Researcher: A tyrosine stands out among the glycine, alanine and other helical residues of this site on a TerB family tellurite resistance protein from Micromonosporaceae. The binder is an 82-residue minibinder.

The target sequence is: MIAYIRTMVKGEHAENDRIEARLDDQGWEGFGTLLGAVFYFAVNRRFPDGASPDEVIRFVSEMRRMTTGGPETDATSAEKLIMAALDPSIDTDIDPHVAGRVQGLTILHTLGADTVSDEELDALLTEAAALASRI

The starting binder is: SDEKRELIILARFIVLKINQFLKSKSDDDDDDDDDEELYEKFKKLSKELLKLLKDDDPDFDEIEKIVDKVLELFRKNKIFFF

A model of the two together, with the target as the first chain:
Amino acid sequence: MIAYIRTMVKGEHAENDRIEARLDDQGWEGFGTLLGAVFYFAVNRRFPDGASPDEVIRFVSEMRRMTTGGPETDATSAEKLIMAALDPSIDTDIDPHVAGRVQGLTILHTLGADTVSDEELDALLTEAAALASRI
Amino acid sequence: SDEKRELIILARFIVLKINQFLKSKSDDDDDDDDDEELYEKFKKLSKELLKLLKDDDPDFDEIEKIVDKVLELFRKNKIFFF
Repeated sequence: MIAYIRTMVKGEHAENDRIEARLDDQGWEGFGTLLGAVFYFAVNRRFPDGASPDEVIRFVSEMRRMTTGGPETDATSAEKLIMAALDPSIDTDIDPHVAGRVQGLTILHTLGADTVSDEELDALLTEAAALASRI
Repeated sequence: SDEKRELIILARFIVLKINQFLKSKSDDDDDDDDDEELYEKFKKLSKELLKLLKDDDPDFDEIEKIVDKVLELFRKNKIFFF
């Protein structure tokens, strides 16, 4: 499942499709937890000292503009999910399918298009997998 | 130092997972109405974790105890996340 996220971020579409087919056959159990953990580390890497609501609003606006599928994503849901990743006291009531799409877009926006080194990406994915394995 | 850092990250992530579970209880949870005691227990544990996490001098032993209790509850009640 880490390889699915890695190939998605790197734009390795043929390999990503092969991994997706394998997961369709074997099952997707635990993927949502892993995706959530990667999202958590991506957001906290982007905002290591936190973010004001205005900073999150501007980030979401940019993400929605620059990422394929971004304009179709609910801005309020994205803002809430990002703020909760920075401050766990913030409650979210977000449909899981919307949450998964927001998380995927945010991961692509923050980690994709060679915005981070391969070493940095692999370290983040390793930490996220370790975190997800505890739940 | 790495051990304490990892515990804080895990505790924060666990609060997010508790909130996810509590919000999902209205429609997708087939365990039924008698889970009210379980939901109140999670609410209490979440509030305690948040209080401990906001302390300038965190009590790592107490945080770990609560984290372990929450993880045990997830396992015993077969709570899984998508």

How do they fit together?

Modeller: Every structure and outcome here comes from prediction, with no binding measured experimentally. The binder's first helix lies across that tyrosine, Tyr40, and reaches a target loop around Pro88. Its second helix also meets that loop, while its third helix and tail touch the target's last residue, Ile135. Each mutant is compared with the template, the best design up to that point.

Researcher: What does D27H do to the binder?

Modeller: It is predicted to be beneficial, so His27 enters the template. The position lies in a very acidic binder loop, and neither side chain keeps a contact with the target. Binder Lys17 also eases away from target Ile135. The contacts don't explain the gain, though removing a negative charge might relieve repulsion within the loop.

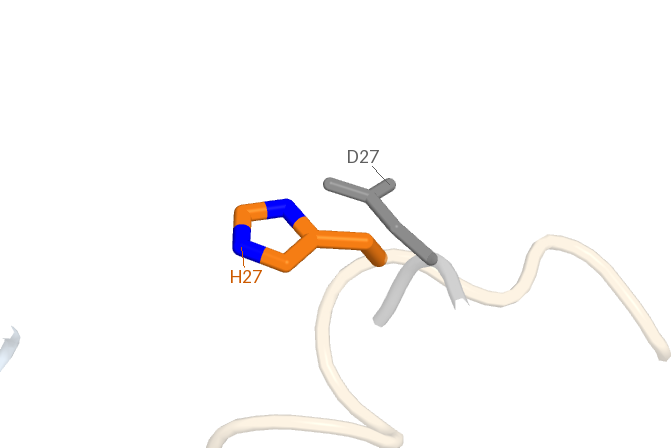
D27H is shown with the old side chain gray and the new one orange; target residues, blue in these close-ups, are too distant to appear here. These views use one predicted model apiece and draw its polar contacts as dashes; the text goes by what most predictions agree on, which may be fewer bonds.

Researcher: How does N19K fare?

Modeller: That mutation is computed to be strongly unfavorable. Asn19, in the first helix, only grazes target Pro88, Ile90 and Asp91. Lysine forms a salt bridge with Asp91 and a hydrogen bond to the Pro88 backbone, but binder Arg12 loses its hydrogen bond to target Tyr40. The new bonds may come at the cost of how the helix sits.

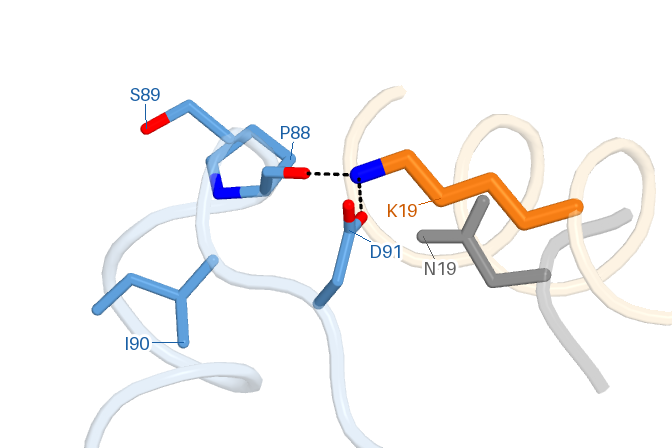
N19K is shown with target Pro88, Ser89, Ile90 and Asp91.

Researcher: And V15M, one helical turn earlier?

Modeller: It is predicted to be highly deleterious. Val15 rests against target Pro88, and with methionine the binder has no reliable placement. A short, branched side chain probably suits the space beside the proline ring better than a long one.

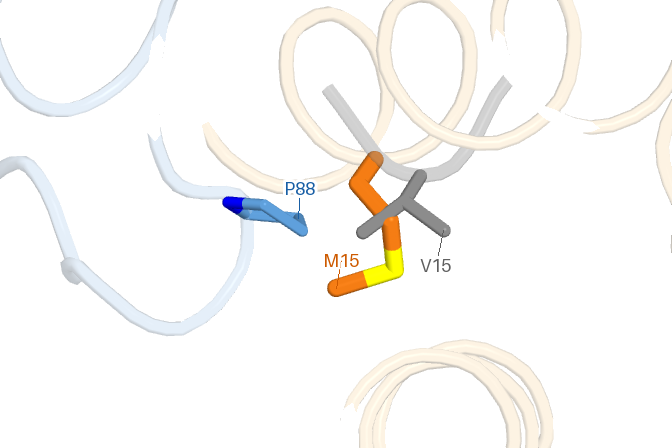
V15M is shown with target Pro88.

Researcher: What happens with F13L?

Modeller: The mutant is computed to be very unfavorable. Phe13, in the first helix, fits among target Thr33, Gly36, Ala37, Tyr40, Leu131 and Ile135. With leucine, the arrangement of the complex becomes uncertain. Leucine is still hydrophobic, but it may not cover this surface as a broad, flat ring does.

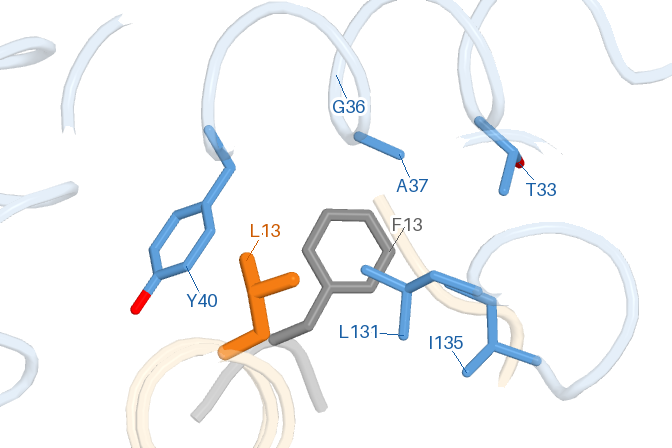
F13L is shown with target Thr33, Gly36, Ala37, Tyr40, Leu131 and Ile135.

Researcher: What about F13Y at the same position?

Modeller: This too is predicted to be strongly deleterious, and it yields no dependable model of the complex. Tyrosine keeps the ring and adds only a hydroxyl. I infer that the largely nonpolar pocket lacks either room or a hydrogen-bonding partner for it, so being aromatic is not enough.

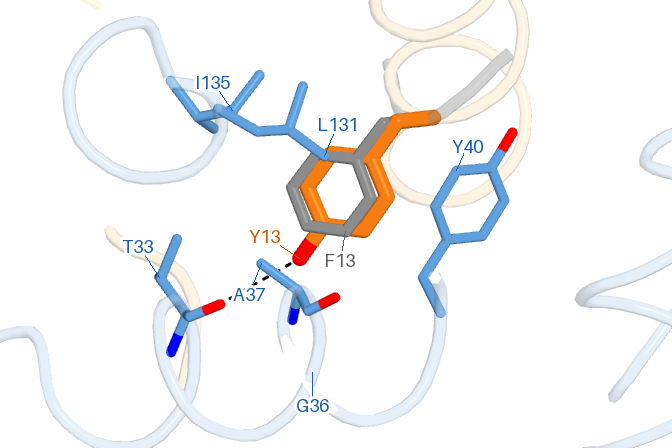
F13Y is shown with target Thr33, Gly36, Ala37, Tyr40, Leu131 and Ile135.

Researcher: How does L16F compare?

Modeller: It is predicted to be neutral, and the template keeps leucine. Leu16, in the first helix, touches target Tyr40, Ala84 and Pro88, whereas phenylalanine reaches Phe39, Leu81, Ala84 and Ala85. Binder Phe80 gains contact with target Glu29. However, binder Arg12 and Phe81 lose their hydrogen bonds to Tyr40 and Thr33, and binder Ile14 leaves Ile135. The gains and losses appear to cancel.

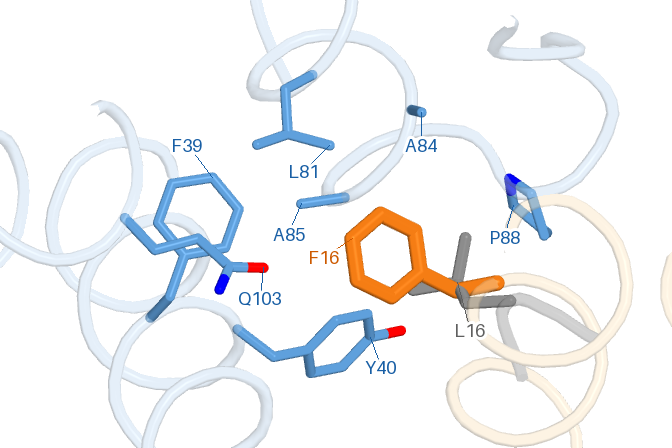
L16F is shown with target Phe39, Tyr40, Leu81, Ala84, Ala85, Pro88 and Gln103.

Researcher: What does F80E do in the binder's tail?

Modeller: The change is computed to be favorable, and Glu80 joins His27 in the template. Phe80 only brushes target Glu29. Glutamate puts another negative charge near that residue, and binder Phe81 loses its backbone hydrogen bond to target Thr33. Both would normally be costs, so the contacts leave this improvement unexplained.

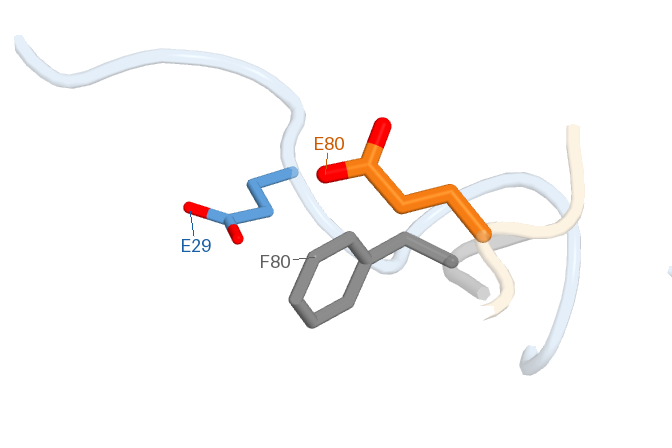
F80E is shown with target Glu29.

Researcher: Back in the first helix, what about K17S?

Modeller: It is predicted to be deleterious. Lys17 lightly touches target Thr33 and Ile135, and serine keeps only the slight Ile135 contact. Binder Ile9 gains a backbone hydrogen bond to target Tyr40, but Arg5 loses its salt bridge to Glu127 and Arg12 its hydrogen bond to Tyr40. Serine supports helices less well than lysine, which might account for these distant shifts.

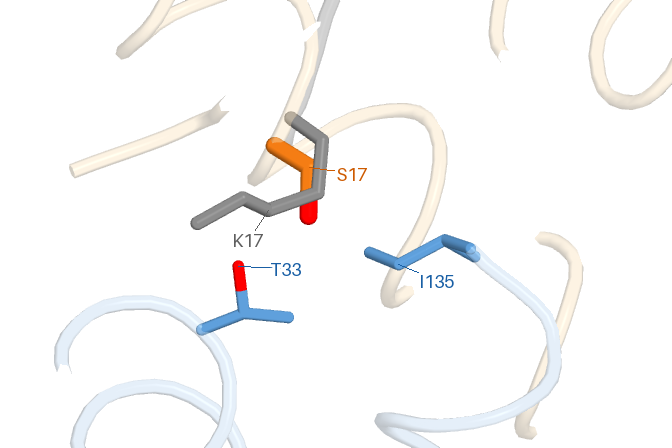
K17S is shown with target Thr33 and Ile135.

Researcher: And F13K?

Modeller: Lysine there is computed to be highly unfavorable, leaving the binder's position unresolved. It would put a charge where the phenyl ring meets target Ala37, Tyr40, Leu131 and Ile135. Together with leucine and tyrosine, it suggests that this pocket selects for both shape and nonpolar character.

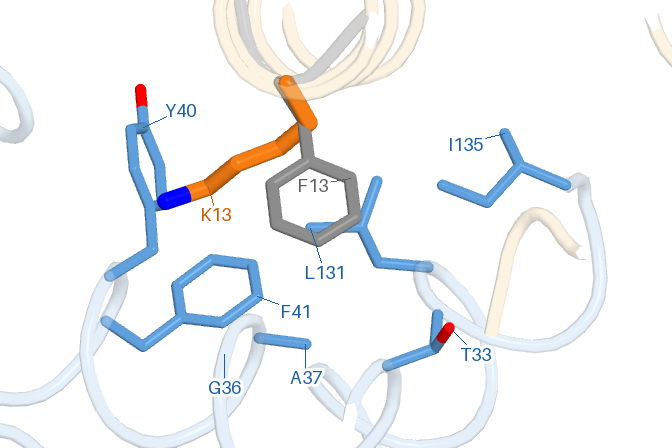
F13K, laid onto the template's pose, is shown with target Thr33, Gly36, Ala37, Tyr40, Phe41, Leu131 and Ile135.

Researcher: What comes of L71F in the third helix?

Modeller: That mutant is predicted to be severely deleterious. Leu71 lies against target Ile135, and with phenylalanine no trustworthy complex emerges. The larger, rigid ring may crowd the end of the target or disturb the packing of the binder's own helices.

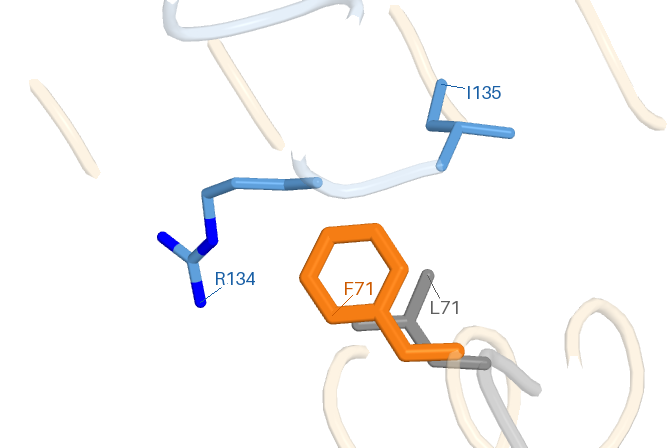
L71F is shown with target Arg134 and Ile135.

Researcher: How does K23A turn out?

Modeller: It is predicted to be beneficial, and Ala23 is carried forward with His27 and Glu80. Lys23, late in the first helix, makes a salt bridge with target Asp91 and leans on Asp93. Alanine gives up the bridge but still touches Asp93. A salt bridge at the edge of an interface can be worth little because water competes for both charges, and alanine's preference for helices may matter more.

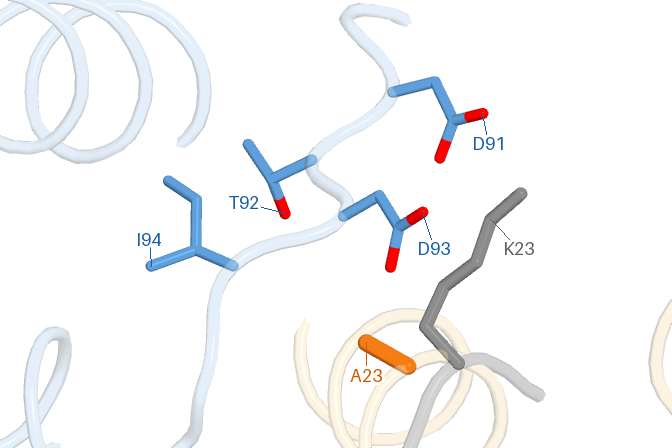
K23A is shown with target Asp91, Thr92, Asp93 and Ile94.

Researcher: What is the effect of R12F?

Modeller: It is computed to be strongly unfavorable. From the first helix, Arg12 hydrogen-bonds to target Tyr40 and the Leu86 backbone while lying against Pro88. Phenylalanine keeps only the Pro88 contact. Binder Phe13 also loses touch with Tyr40, although Ile9 gains it. Arginine seems to tie the target's helix and loop together through bonds that a phenyl ring cannot make.

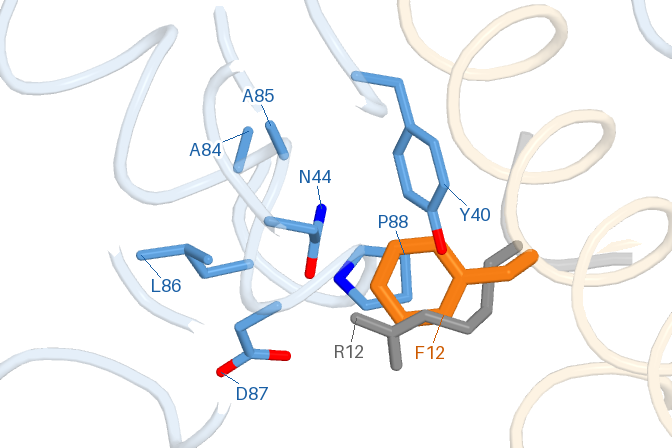
R12F is shown with target Tyr40, Asn44 and the stretch from Ala84 to Pro88.

Researcher: What about L50F in the second helix?

Modeller: The mutation is predicted to be very deleterious. Both side chains touch target Pro88 and Ser89, so the differences lie elsewhere. Binder Arg12 loses its hydrogen bond to Tyr40, Leu16 also parts from Tyr40, and Phe13 leaves Thr33. The extra bulk may lever the first helix out of position.

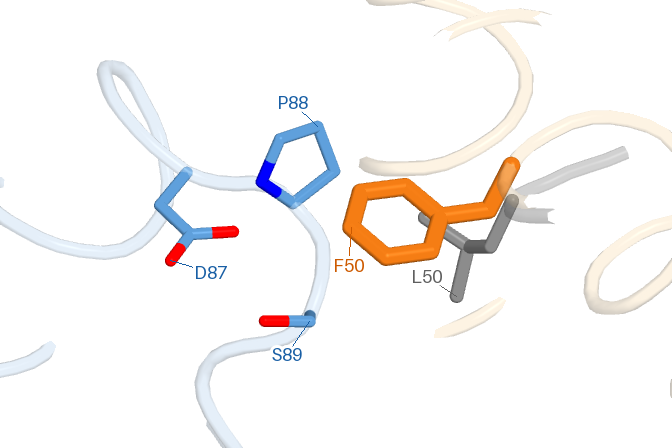
L50F is shown with target Asp87, Pro88 and Ser89.

Researcher: Does Q20L change anything?

Modeller: Overall it is predicted to be neutral, so glutamine stays. Gln20, in the first helix, has no lasting target contact, while leucine reaches target Leu81 and Thr92. Meanwhile binder Phe13 loses Thr33, and Leu16 loses Tyr40 and Pro88. New packing at the edge appears to be offset nearer the center.

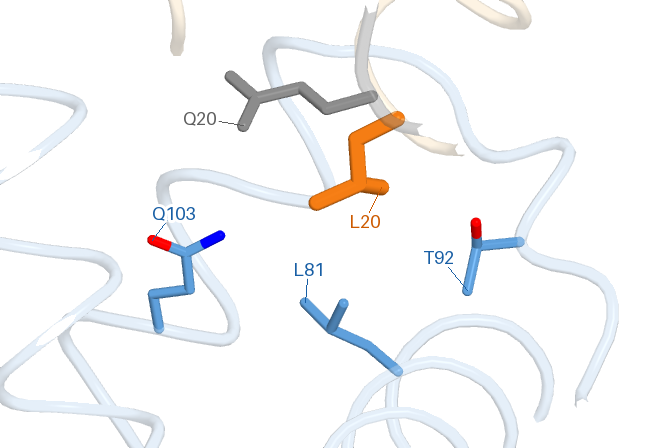
Q20L is shown with target Leu81, Thr92 and Gln103.

Researcher: How does L50V do?

Modeller: Valine is computed to be about equivalent, and the template retains Leu50. The contacts with target Pro88 and Ser89 persist. Binder Ile9 and Arg12 gain packing against Tyr40, and Leu16 trades Pro88 for Ala85. Given the phenylalanine result, this position seems to tolerate a smaller side chain more readily than a larger one.

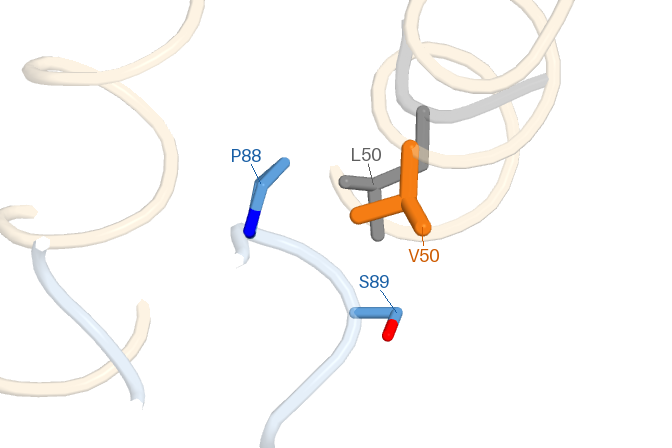
L50V is shown with target Pro88 and Ser89.

Researcher: And F60Y?

Modeller: It is predicted to be neutral and is not adopted. Neither ring engages the target from this spot in the third helix, which is probably why the added hydroxyl matters so little.

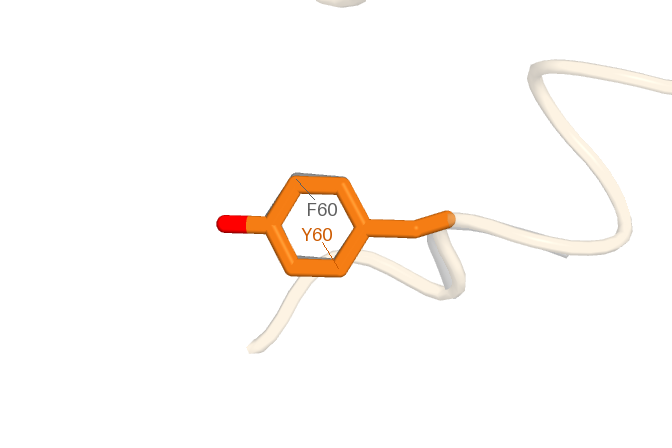
F60Y is shown with no target residue near enough to be drawn.

Researcher: What does F82V do at the binder's C-terminus?

Modeller: It is computed to be neither favorable nor unfavorable, so Phe82 remains. Phenylalanine skims target Gly32, whereas valine settles against Pro96. The tail may be flexible enough to exchange one peripheral contact for another.

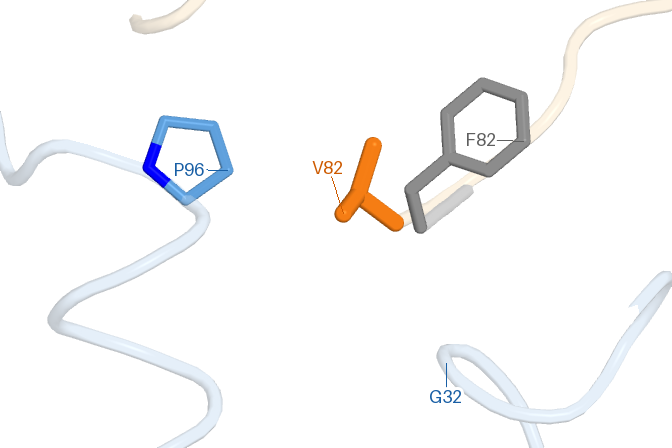
F82V is shown with target Gly32 and Pro96.

Researcher: Which design is best overall?

Modeller: The template carrying D27H, K23A and F80E. Its modelled interface is confident, and the combination is predicted to be strongly beneficial relative to the start.

Its sequence is: SDEKRELIILARFIVLKINQFLASKSHDDDDDDDDEELYEKFKKLSKELLKLLKDDDPDFDEIEKIVDKVLELFRKNKIEFF

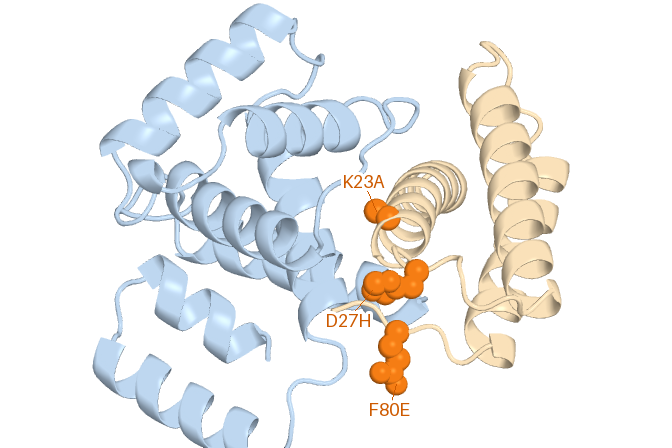
The final complex is shown with the target pale blue, the binder pale orange and the side chains that differ from the start as orange spheres.

Researcher: So what does this target want from a binder?

Modeller: The predictions favor a helix that places Phe13 in the pocket between target Tyr40, Leu131 and Ile135, with Arg12 hydrogen-bonding to Tyr40 and the Leu86 backbone. Around target Pro88 they favor modest aliphatic side chains: valine at binder position 15, and leucine or valine at 50. Position 16 accepts leucine or phenylalanine, while 71 prefers leucine against Ile135. Binder Ile9 and Leu10 by Leu131, Phe74 by Ile135, and the salt bridge from Arg5 to Glu127 also support the modelled interface, though none of those positions is varied.

The predictions argue against replacing Phe13 or Arg12, adding bulk at 15, 50 or 71, and using serine at 17 or lysine at 19. The gains lie at the margins, with alanine at 23, histidine at 27 and glutamate at 80. None adds an evident attraction to the target, so the predictions favor preserving the central fit and tuning the edges over simply adding contacts.